# Substitutions in a Nanobody Interface on a DUF7673 Domain

## The site and the starting design

The target site sets a mixed chemical problem. Helices present small nonpolar side chains and aromatic rings, while acidic and basic residues sit among them and on the neighbouring loops. A binder must cover the greasy surface without crowding it and still give the charged groups suitable partners.

The target is the DUF7673 domain-containing protein from Methylomonas. The binder is a nanobody of 115 residues, numbered sequentially along the chain. All structures are models, and whether each change helps, harms or leaves binding alone is a computed judgement, not a measurement.

Target sequence: MERFFRQIAEQDAERQTVTTVGLPALTRLAAVAERDTGQAGTVRAFLLSLYNGYRFPFNLTKLRGLDKALFDDCLAVLALDARATAKEIHHYLDNGDECFQRWAQGGAE

Starting nanobody sequence: QVQLQESGGGLVQPGGSLRLSCAASGSISSDVVMGWYRQPPGKQREWVATISDAGIKAYADSVKGRFAISRDNAKNTVYLQMNDLKPEDTAVYYCNAFQGLSVSWGQGTQVTVSS

Computed backbone of the complex, before any changes:
Amino acid sequence: MERFFRQIAEQDAERQTVTTVGLPALTRLAAVAERDTGQAGTVRAFLLSLYNGYRFPFNLTKLRGLDKALFDDCLAVLALDARATAKEIHHYLDNGDECFQRWAQGGAE
Amino acid sequence: QVQLQESGGGLVQPGGSLRLSCAASGSISSDVVMGWYRQPPGKQREWVATISDAGIKAYADSVKGRFAISRDNAKNTVYLQMNDLKPEDTAVYYCNAFQGLSVSWGQGTQVTVSS
């Protein structure tokens, strides 16, 4: 009984931690994805792969080209998506459907 | 370091409204991300809303449609307009600011929704 309740508390704490860090990271990456910079293409491709990995396969080695801050944000968003799993990645963002559709037009291939 | 000053909390009846403010000062980068979290009585702190410097917003499902986050980049201030307040919205509300890997938290402001 006590071990079971401790495990639940630890899982809840992890979800809180990954949400607290991952949501700002997601909003930063989304802002980068709207830009027309050298790293923006990789960030868009990364986010699109979380949205639909079938349509948008992502080569993980492209993360090597990101500055440390953007790389860390990608890790935080992966943790948010995989460990909290509260909803689809685009549903966290206000107007997320519009943002992801716009990015998909620029990088569908 | 970023310093955060929160205001606007209080006691309100169900269905009422409050507007929280959080002013950021100190060494603030142009790409700072700000947000609101809350800690209900006896519960862990939970995310409410986040806004980027570009105005990209995100909301928890429990507040979507009732709460609106906004920011004034010239004043480095973020706001949370809370409408149609419910007893379950009772919590200490914390503002935060993320700059890279660093996070800064405000002191918290109490919001109590009670009839």

In the starting model, binder Val33 (CDR1) packs against target Pro24 and Arg28, and binder Phe98 (CDR3) covers Thr20, Val21 and Pro24. In CDR2, Thr50 and Ser52 meet Thr27, Ile56 meets Ala31, and Ala58 meets Leu93. Lys57 pairs backbone to backbone with target Asp94, and framework Asp61 forms a salt bridge with target Lys87. This design is the first baseline.

## Substitutions

### Ala54Glu + Phe98Gln

With Ala54Glu and Phe98Gln applied together, binding to the target is presumably much reduced, and the baseline stands. In the baseline, Ala54 (CDR2) makes only marginal contact with target Ala31, whereas Phe98 packs on Thr20, Val21 and Pro24. The mutant's modelled pose is too uncertain to show what replaces these contacts. Losing an aromatic ring from a largely nonpolar contact may contribute, but the two effects cannot be separated.

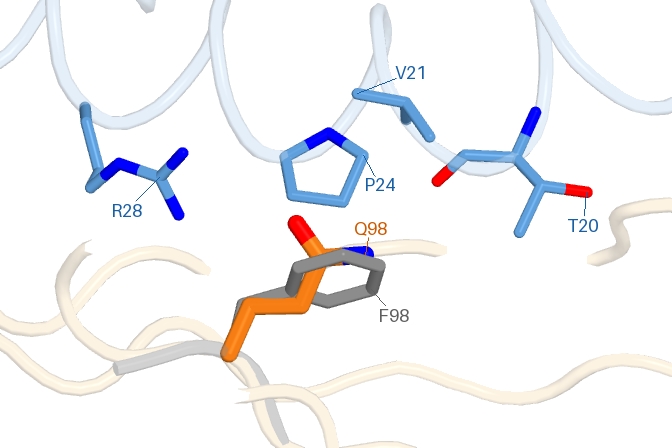
Close-up of Phe98Gln, with the mutant laid onto the earlier pose: old side chain gray, new one orange, and target Thr20, Val21, Pro24 and Arg28 blue. The close-ups each come from a single predicted structure, whose polar contacts are dashed; a bond that most other predictions lack is treated as absent in the text.

### Ala58Ser

The Ala58Ser mutant, scored against the baseline, is predicted to bind worse and is not kept. Ala58 lies in CDR2 and packs its small methyl group on target Leu93. The model of the mutant gives no dependable contacts for Ser58. One plausible reason is that a polar hydroxyl suits this nonpolar neighbour less well.

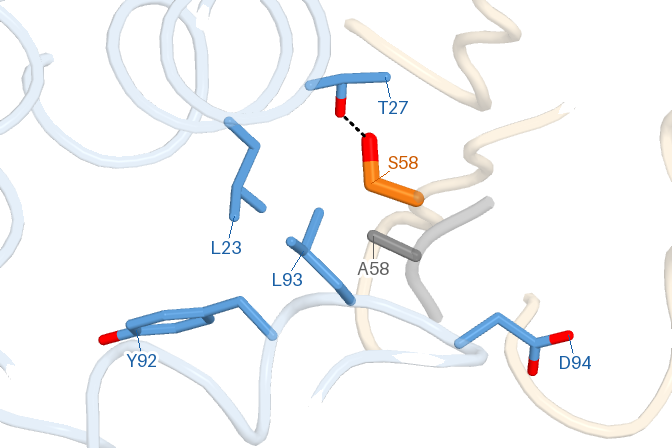
Close-up of Ala58Ser with target Leu23, Thr27, Tyr92, Leu93 and Asp94.

### Tyr59Gln

In silico, the Tyr59Gln mutant's affinity is on par with the baseline, which is retained. Tyr59, in CDR2, packs on target Asp94 and makes a hydrogen bond to Lys87 through its own backbone. Gln59 still packs on Asp94 and now hydrogen-bonds to it, while the Lys87 bond disappears. Nearby, Asp31 gains packing on Arg28, Val33 gains packing on Thr27, and Thr50 exchanges packing on Thr27 for a hydrogen bond. These gains and losses may roughly cancel.

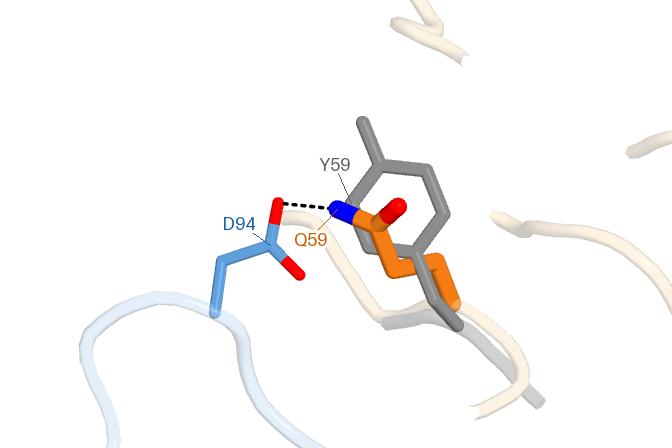
Close-up of Tyr59Gln with target Asp94.

### Val33Leu

With Val33Leu applied, binding to the target is presumably much reduced, and the baseline is unchanged. Val33 sits in CDR1 against target Pro24 and Arg28. The substitution keeps the side chain nonpolar but enlarges it, and the resulting pose is too uncertain to interpret. Limited room at this position is a possible explanation.

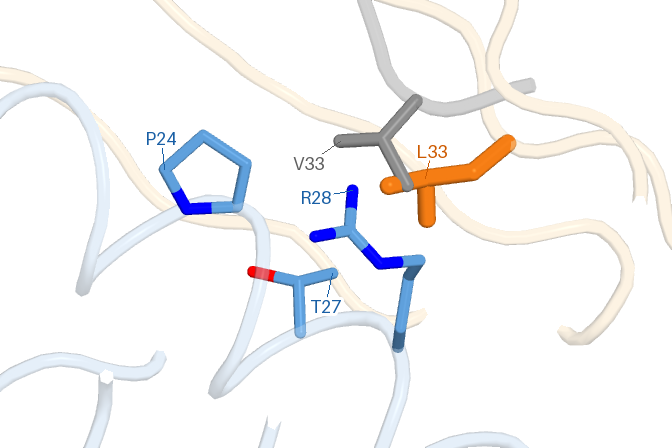
Close-up of Val33Leu with target Pro24, Thr27 and Arg28.

### Asp31Asn

The Asp31Asn mutant is judged computationally equivalent to the baseline, which stays in place. Asp31, in CDR1, has only slight contact with target Arg28, and Asn31 has no lasting contact with the target at all. The substitution removes a negative charge, but in this pose that charge appears to do little at the interface.

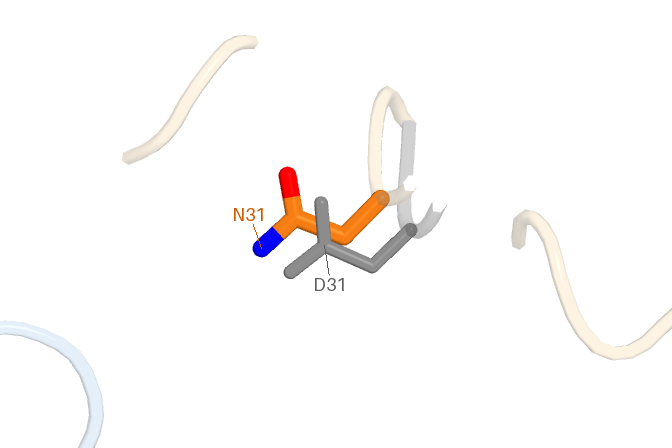
Close-up of Asp31Asn, where no target residue is close enough to be drawn.

### Ala54Arg

In silico, the Ala54Arg mutant's affinity improves over the baseline, so Arg54 is carried forward. Ala54 barely reaches target Ala31, whereas Arg54 packs on Glu34, although it also lies near the like-charged Arg35. The pose shifts as well: Trp47 gains Pro24, Ser52 gains Ala31 and Ile56 gains Leu93, while Val33 leaves Pro24 and Tyr37 loses its contacts with Thr20. Attraction between Arg54 and the acidic Glu34 probably helps.

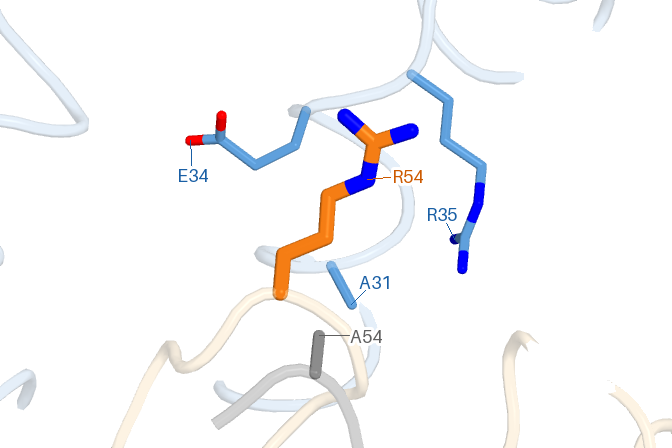
Close-up of Ala54Arg with target Ala31, Glu34 and Arg35.

### Lys57Met + Tyr59Asn

With Lys57Met and Tyr59Asn applied to the Arg54 baseline, binding to the target is presumably reduced, and neither substitution is kept. Both positions are in CDR2 and face target Asp94. Met57 preserves the backbone pairing with Asp94 and adds packing there; Asn59 replaces the tyrosine's packing with a hydrogen bond to the same residue. Loss of the positive charge of Lys57 near Asp94 may matter, but the pair leaves each contribution unresolved.

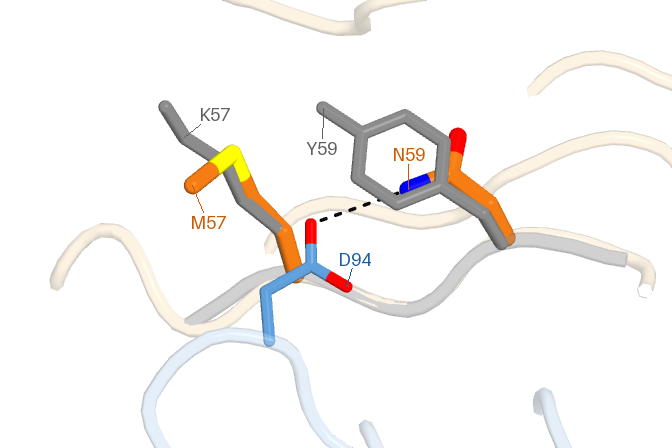
Close-up of Lys57Met and Tyr59Asn with target Asp94.

### Gln99Arg

Scored against the baseline, the Gln99Arg mutant is predicted to bind worse and is set aside. Position 99 is in CDR3, and neither Gln99 nor Arg99 holds a steady contact with the target. The only listed change is that Thr50 gains packing on target Pro24. The contacts therefore do not explain the result.

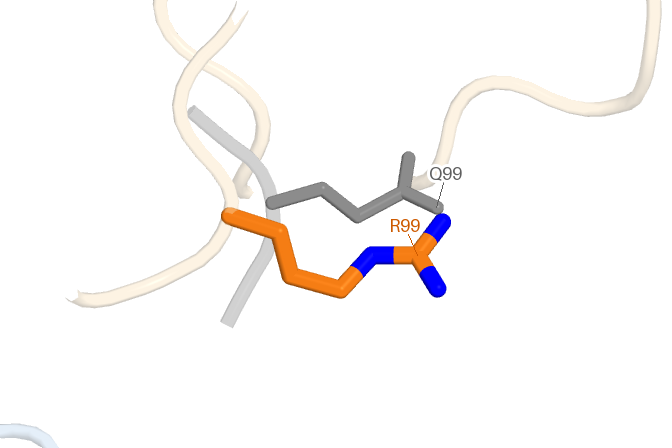
Close-up of Gln99Arg, with the old binder laid onto the new pose and no target residue close enough to be drawn.

### Arg54Leu

In silico, the Arg54Leu mutant's affinity declines relative to the baseline, so Arg54 remains. Arg54 packs on target Glu34, while Leu54 only grazes Ala31 and Glu34. Leucine also lacks the positive charge that can complement Glu34, which is a likely part of the loss even though the nearby Arg35 is no longer faced by a like charge.

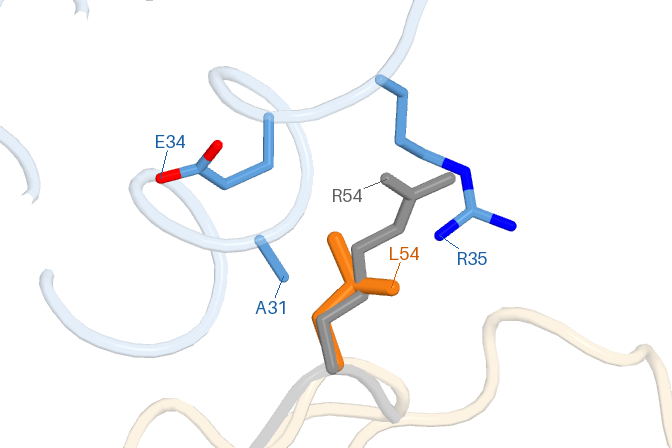
Close-up of Arg54Leu with target Ala31, Glu34 and Arg35.

### Val33Tyr

With Val33Tyr applied, binding to the target is presumably much reduced, and Val33 stays. In the current baseline, this CDR1 valine packs on target Arg28. The tyrosine mutant yields no pose reliable enough to describe its contacts. As with leucine here, the added size may be hard to accommodate.

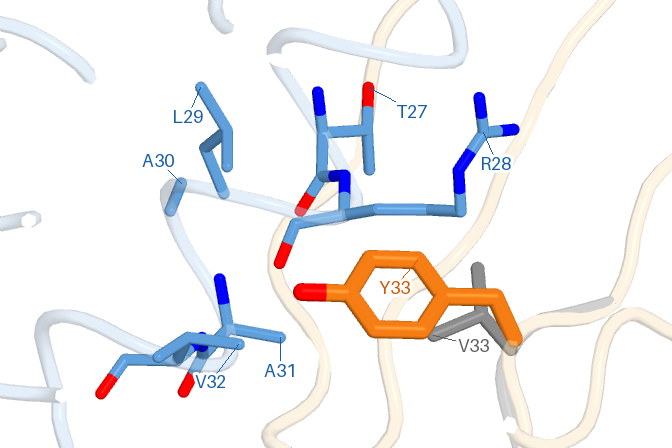
Close-up of Val33Tyr, with the mutant laid onto the earlier pose and target Thr27, Arg28, Leu29, Ala30, Ala31 and Val32 drawn.

### Leu101Gly

The Leu101Gly mutant is judged computationally to bind better than the baseline, and Gly101 joins Arg54 in the new one. Leu101, in CDR3, packs on target Ala69; Gly101 has almost no contact there. Elsewhere, the side chain of Arg54 gains a hydrogen bond to the backbone of target Glu34. That new polar contact may outweigh the lost packing, though the model does not establish how the two are linked.

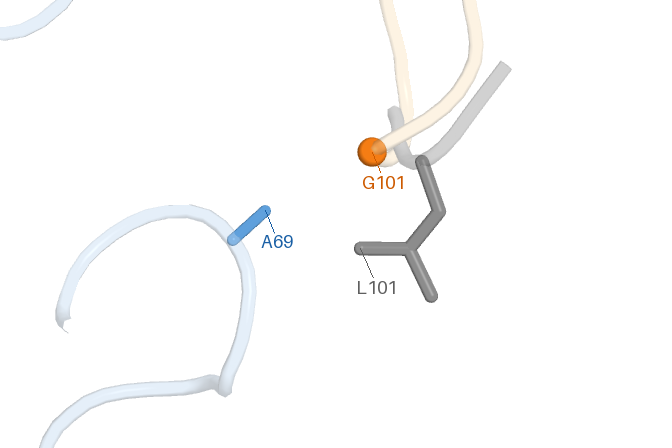
Close-up of Leu101Gly with target Ala69.

### Ala58Val

In silico, the Ala58Val mutant's affinity declines relative to the baseline, and Ala58 is retained. The alanine now makes light contact with target Thr27, Tyr92 and Leu93, whereas Val58 packs on Leu23 and Leu93. More nonpolar contact thus accompanies a poorer prediction. The extra bulk may carry a cost that the contacts do not reveal.

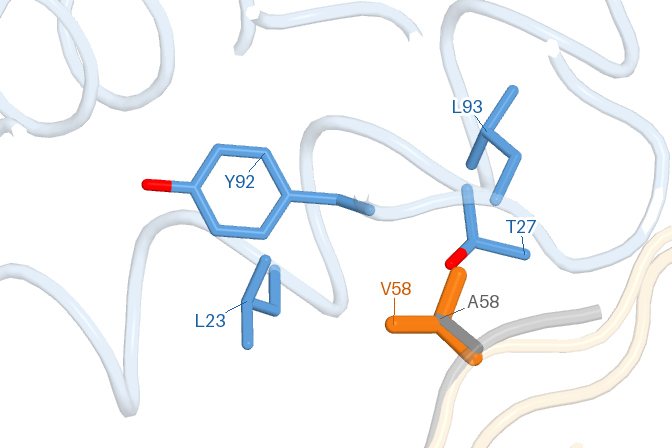
Close-up of Ala58Val with target Leu23, Thr27, Tyr92 and Leu93.

### Asp31Leu + Arg54Trp

With Asp31Leu and Arg54Trp applied together, binding to the target is presumably much reduced, and the baseline holds. Leu31 packs on target Arg35, which Asp31 only lightly touches. Trp54 still packs on Glu34 but loses arginine's hydrogen bond to the Glu34 backbone. The mutant gives up a negative charge near Arg35 and a positive one near Glu34, a plausible combined cost that cannot be divided between the two.

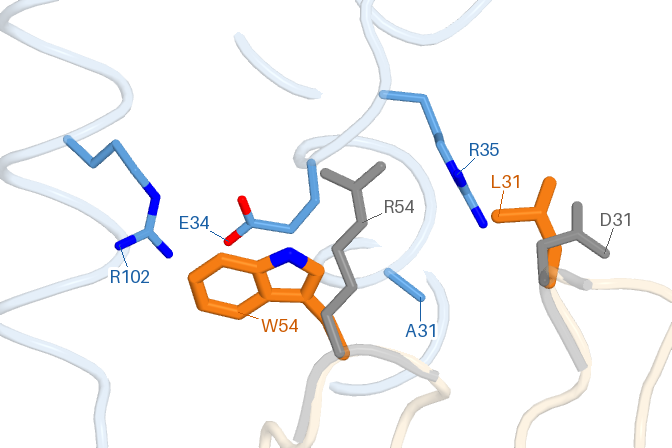
Close-up of Asp31Leu and Arg54Trp with target Ala31, Glu34, Arg35 and Arg102.

### Ile51Asn

The Ile51Asn mutant, scored against the baseline, is predicted to bind worse and is not adopted. Ile51, in CDR2, barely meets target Thr27, and Asn51 makes no steady contact. The hydrogen bond from Arg54 to the Glu34 backbone is also lost. This indirect loss may explain part of the decline, since position 51 itself contributes little direct contact.

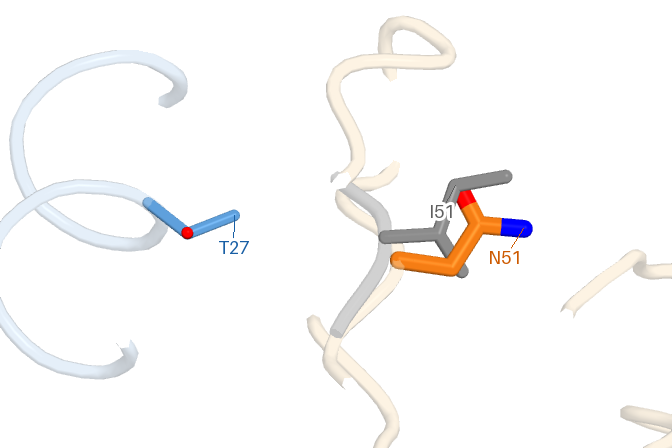
Close-up of Ile51Asn with target Thr27.

### Ser30Lys + Ala58Leu

In silico, the affinity of the Ser30Lys + Ala58Leu mutant declines sharply relative to the baseline, which is kept. Ser30, in CDR1, makes a backbone hydrogen bond to target Arg35; Lys30 has no steady contact. Leu58 packs on Thr27. Asp31 gains a salt bridge with Arg35, but Asp53 loses its own, and Ser52 no longer packs on Ala31. Placing a positive lysine near the basic Arg35 may be unfavourable, but the effects of the two substitutions remain entangled.

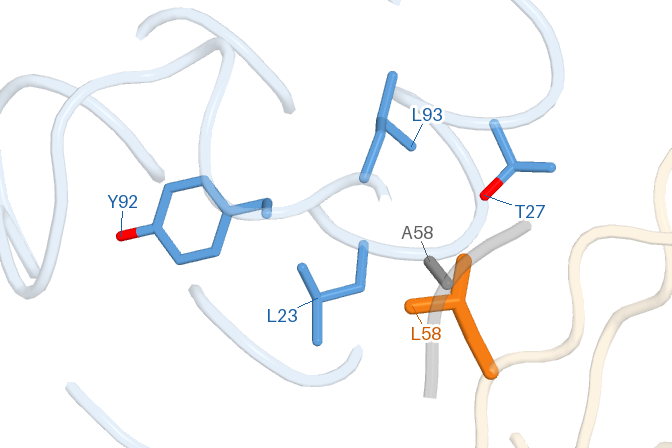
Close-up of Ala58Leu from this double mutant, with target Leu23, Thr27, Tyr92 and Leu93.

### Ser52Ala + Ala58Leu

With Ser52Ala and Ala58Leu applied, binding to the target is presumably much reduced, and the baseline remains. Ser52 packs on target Ala31, while Ala52 only brushes Thr27 and Ala31. Leu58 packs on Leu23, Tyr92 and Leu93, and Asp31 gains packing and a salt bridge with Arg35. Against these gains, Ile56 loses Glu34, Leu93 and Cys99. The larger Leu58 may displace useful neighbours, but the pair does not isolate its effect.

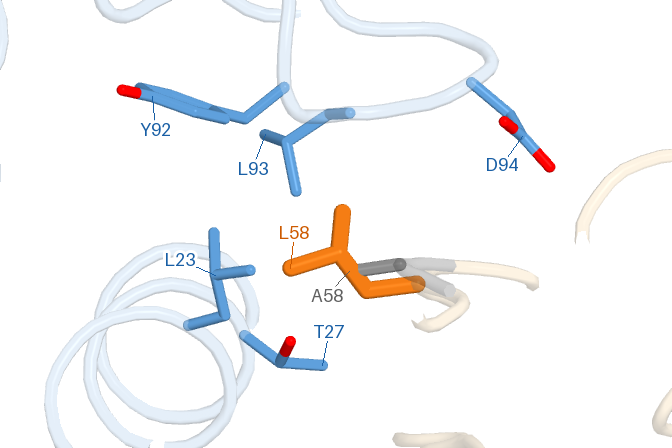
Close-up of Ala58Leu from this double mutant, with target Leu23, Thr27, Tyr92, Leu93 and Asp94.

### Ser52Gly + Phe98Tyr

The Ser52Gly + Phe98Tyr mutant is judged computationally to bind better than the baseline, and both substitutions are carried forward with Arg54 and Gly101. Gly52 reduces the packing on target Ala31 to a light touch, while Tyr98 keeps the aromatic packing on Arg28. Asp31 gains packing, a backbone hydrogen bond and a salt bridge, all with Arg35; Ile56 loses Glu34. The opposite charges of Asp31 and Arg35 offer a likely reason, but neither substitution can be credited alone.

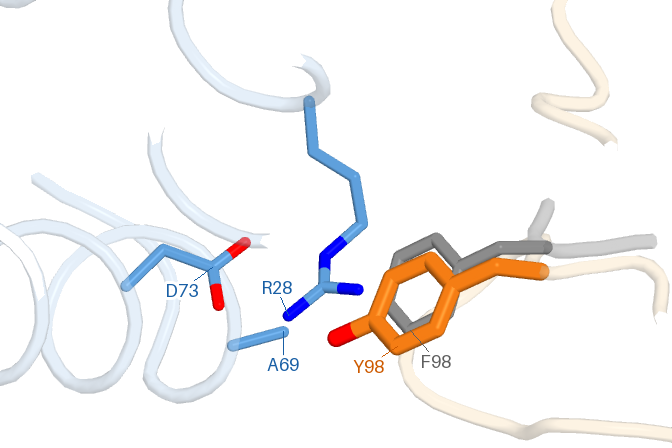
Close-up of Phe98Tyr with target Arg28, Ala69 and Asp73.

### Asp53Val

In silico, the Asp53Val mutant's affinity declines relative to the baseline, so Asp53 stays. Asp53, in CDR2, forms a salt bridge with target Arg35; Val53 makes no steady contact. The backbone hydrogen bond from Asp31 to Arg35 and the packing of Ile56 on Trp103 also disappear. Replacing an acidic partner of Arg35 with a neutral side chain probably accounts for some of the loss.

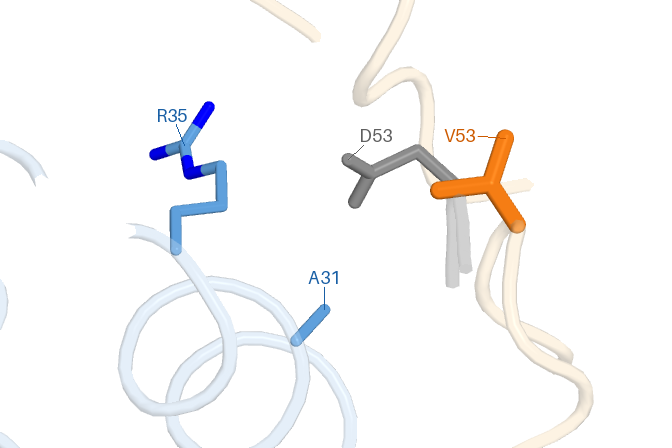
Close-up of Asp53Val with target Ala31 and Arg35.

## The final design

The overall best is the mutant carrying Ser52Gly, Ala54Arg, Phe98Tyr and Leu101Gly. It is predicted to bind far better than the starting design, and its modelled interface is well defined.

Final nanobody sequence: QVQLQESGGGLVQPGGSLRLSCAASGSISSDVVMGWYRQPPGKQREWVATIGDRGIKAYADSVKGRFAISRDNAKNTVYLQMNDLKPEDTAVYYCNAYQGGSVSWGQGTQVTVSS

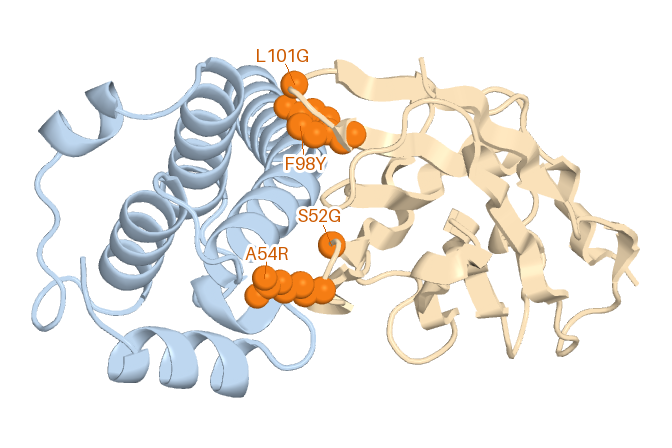
The whole final complex, with the target pale blue, the binder pale orange, and side chains that differ from the start shown as orange spheres.

## What this target wants from a binder

The predictions favor matching charge along the Glu34–Arg35 edge of the target. Position 54 wants a long, positive side chain: arginine improves on alanine, and leucine reverses the benefit. Glutamate and tryptophan also fare poorly there, but only alongside other substitutions. Position 53 favors aspartate opposite Arg35. Asp31 joins it in the final model, although asparagine was equivalent at position 31 in the starting pose, before that salt bridge formed.

The nonpolar helices favor compact side chains. Position 33 prefers valine over leucine or tyrosine, and position 58 prefers alanine over serine or valine; leucine at 58 appears only in poorly ranked pairs. Glycine is favored at 101, and is tolerated at 52 within a favorable pair. Isoleucine is preferred to asparagine at 51, while Ile56, never varied, fills the surface around Ala30, Ala31, Cys99 and Trp103.

At position 98, an aromatic ring against Arg28 is a reasonable choice, although both substitutions there came with a partner. Around Asp94, Tyr59 can give way to glutamine without a predicted penalty, while Lys57 is best kept until it is tested alone.

The predictions advise against adding bulk at 33 or 58, removing the charges at 53 or 54, and placing arginine at 99. More contact is not a reliable guide by itself: Ala58Val gains packing and still ranks lower, while Leu101Gly loses packing and ranks higher.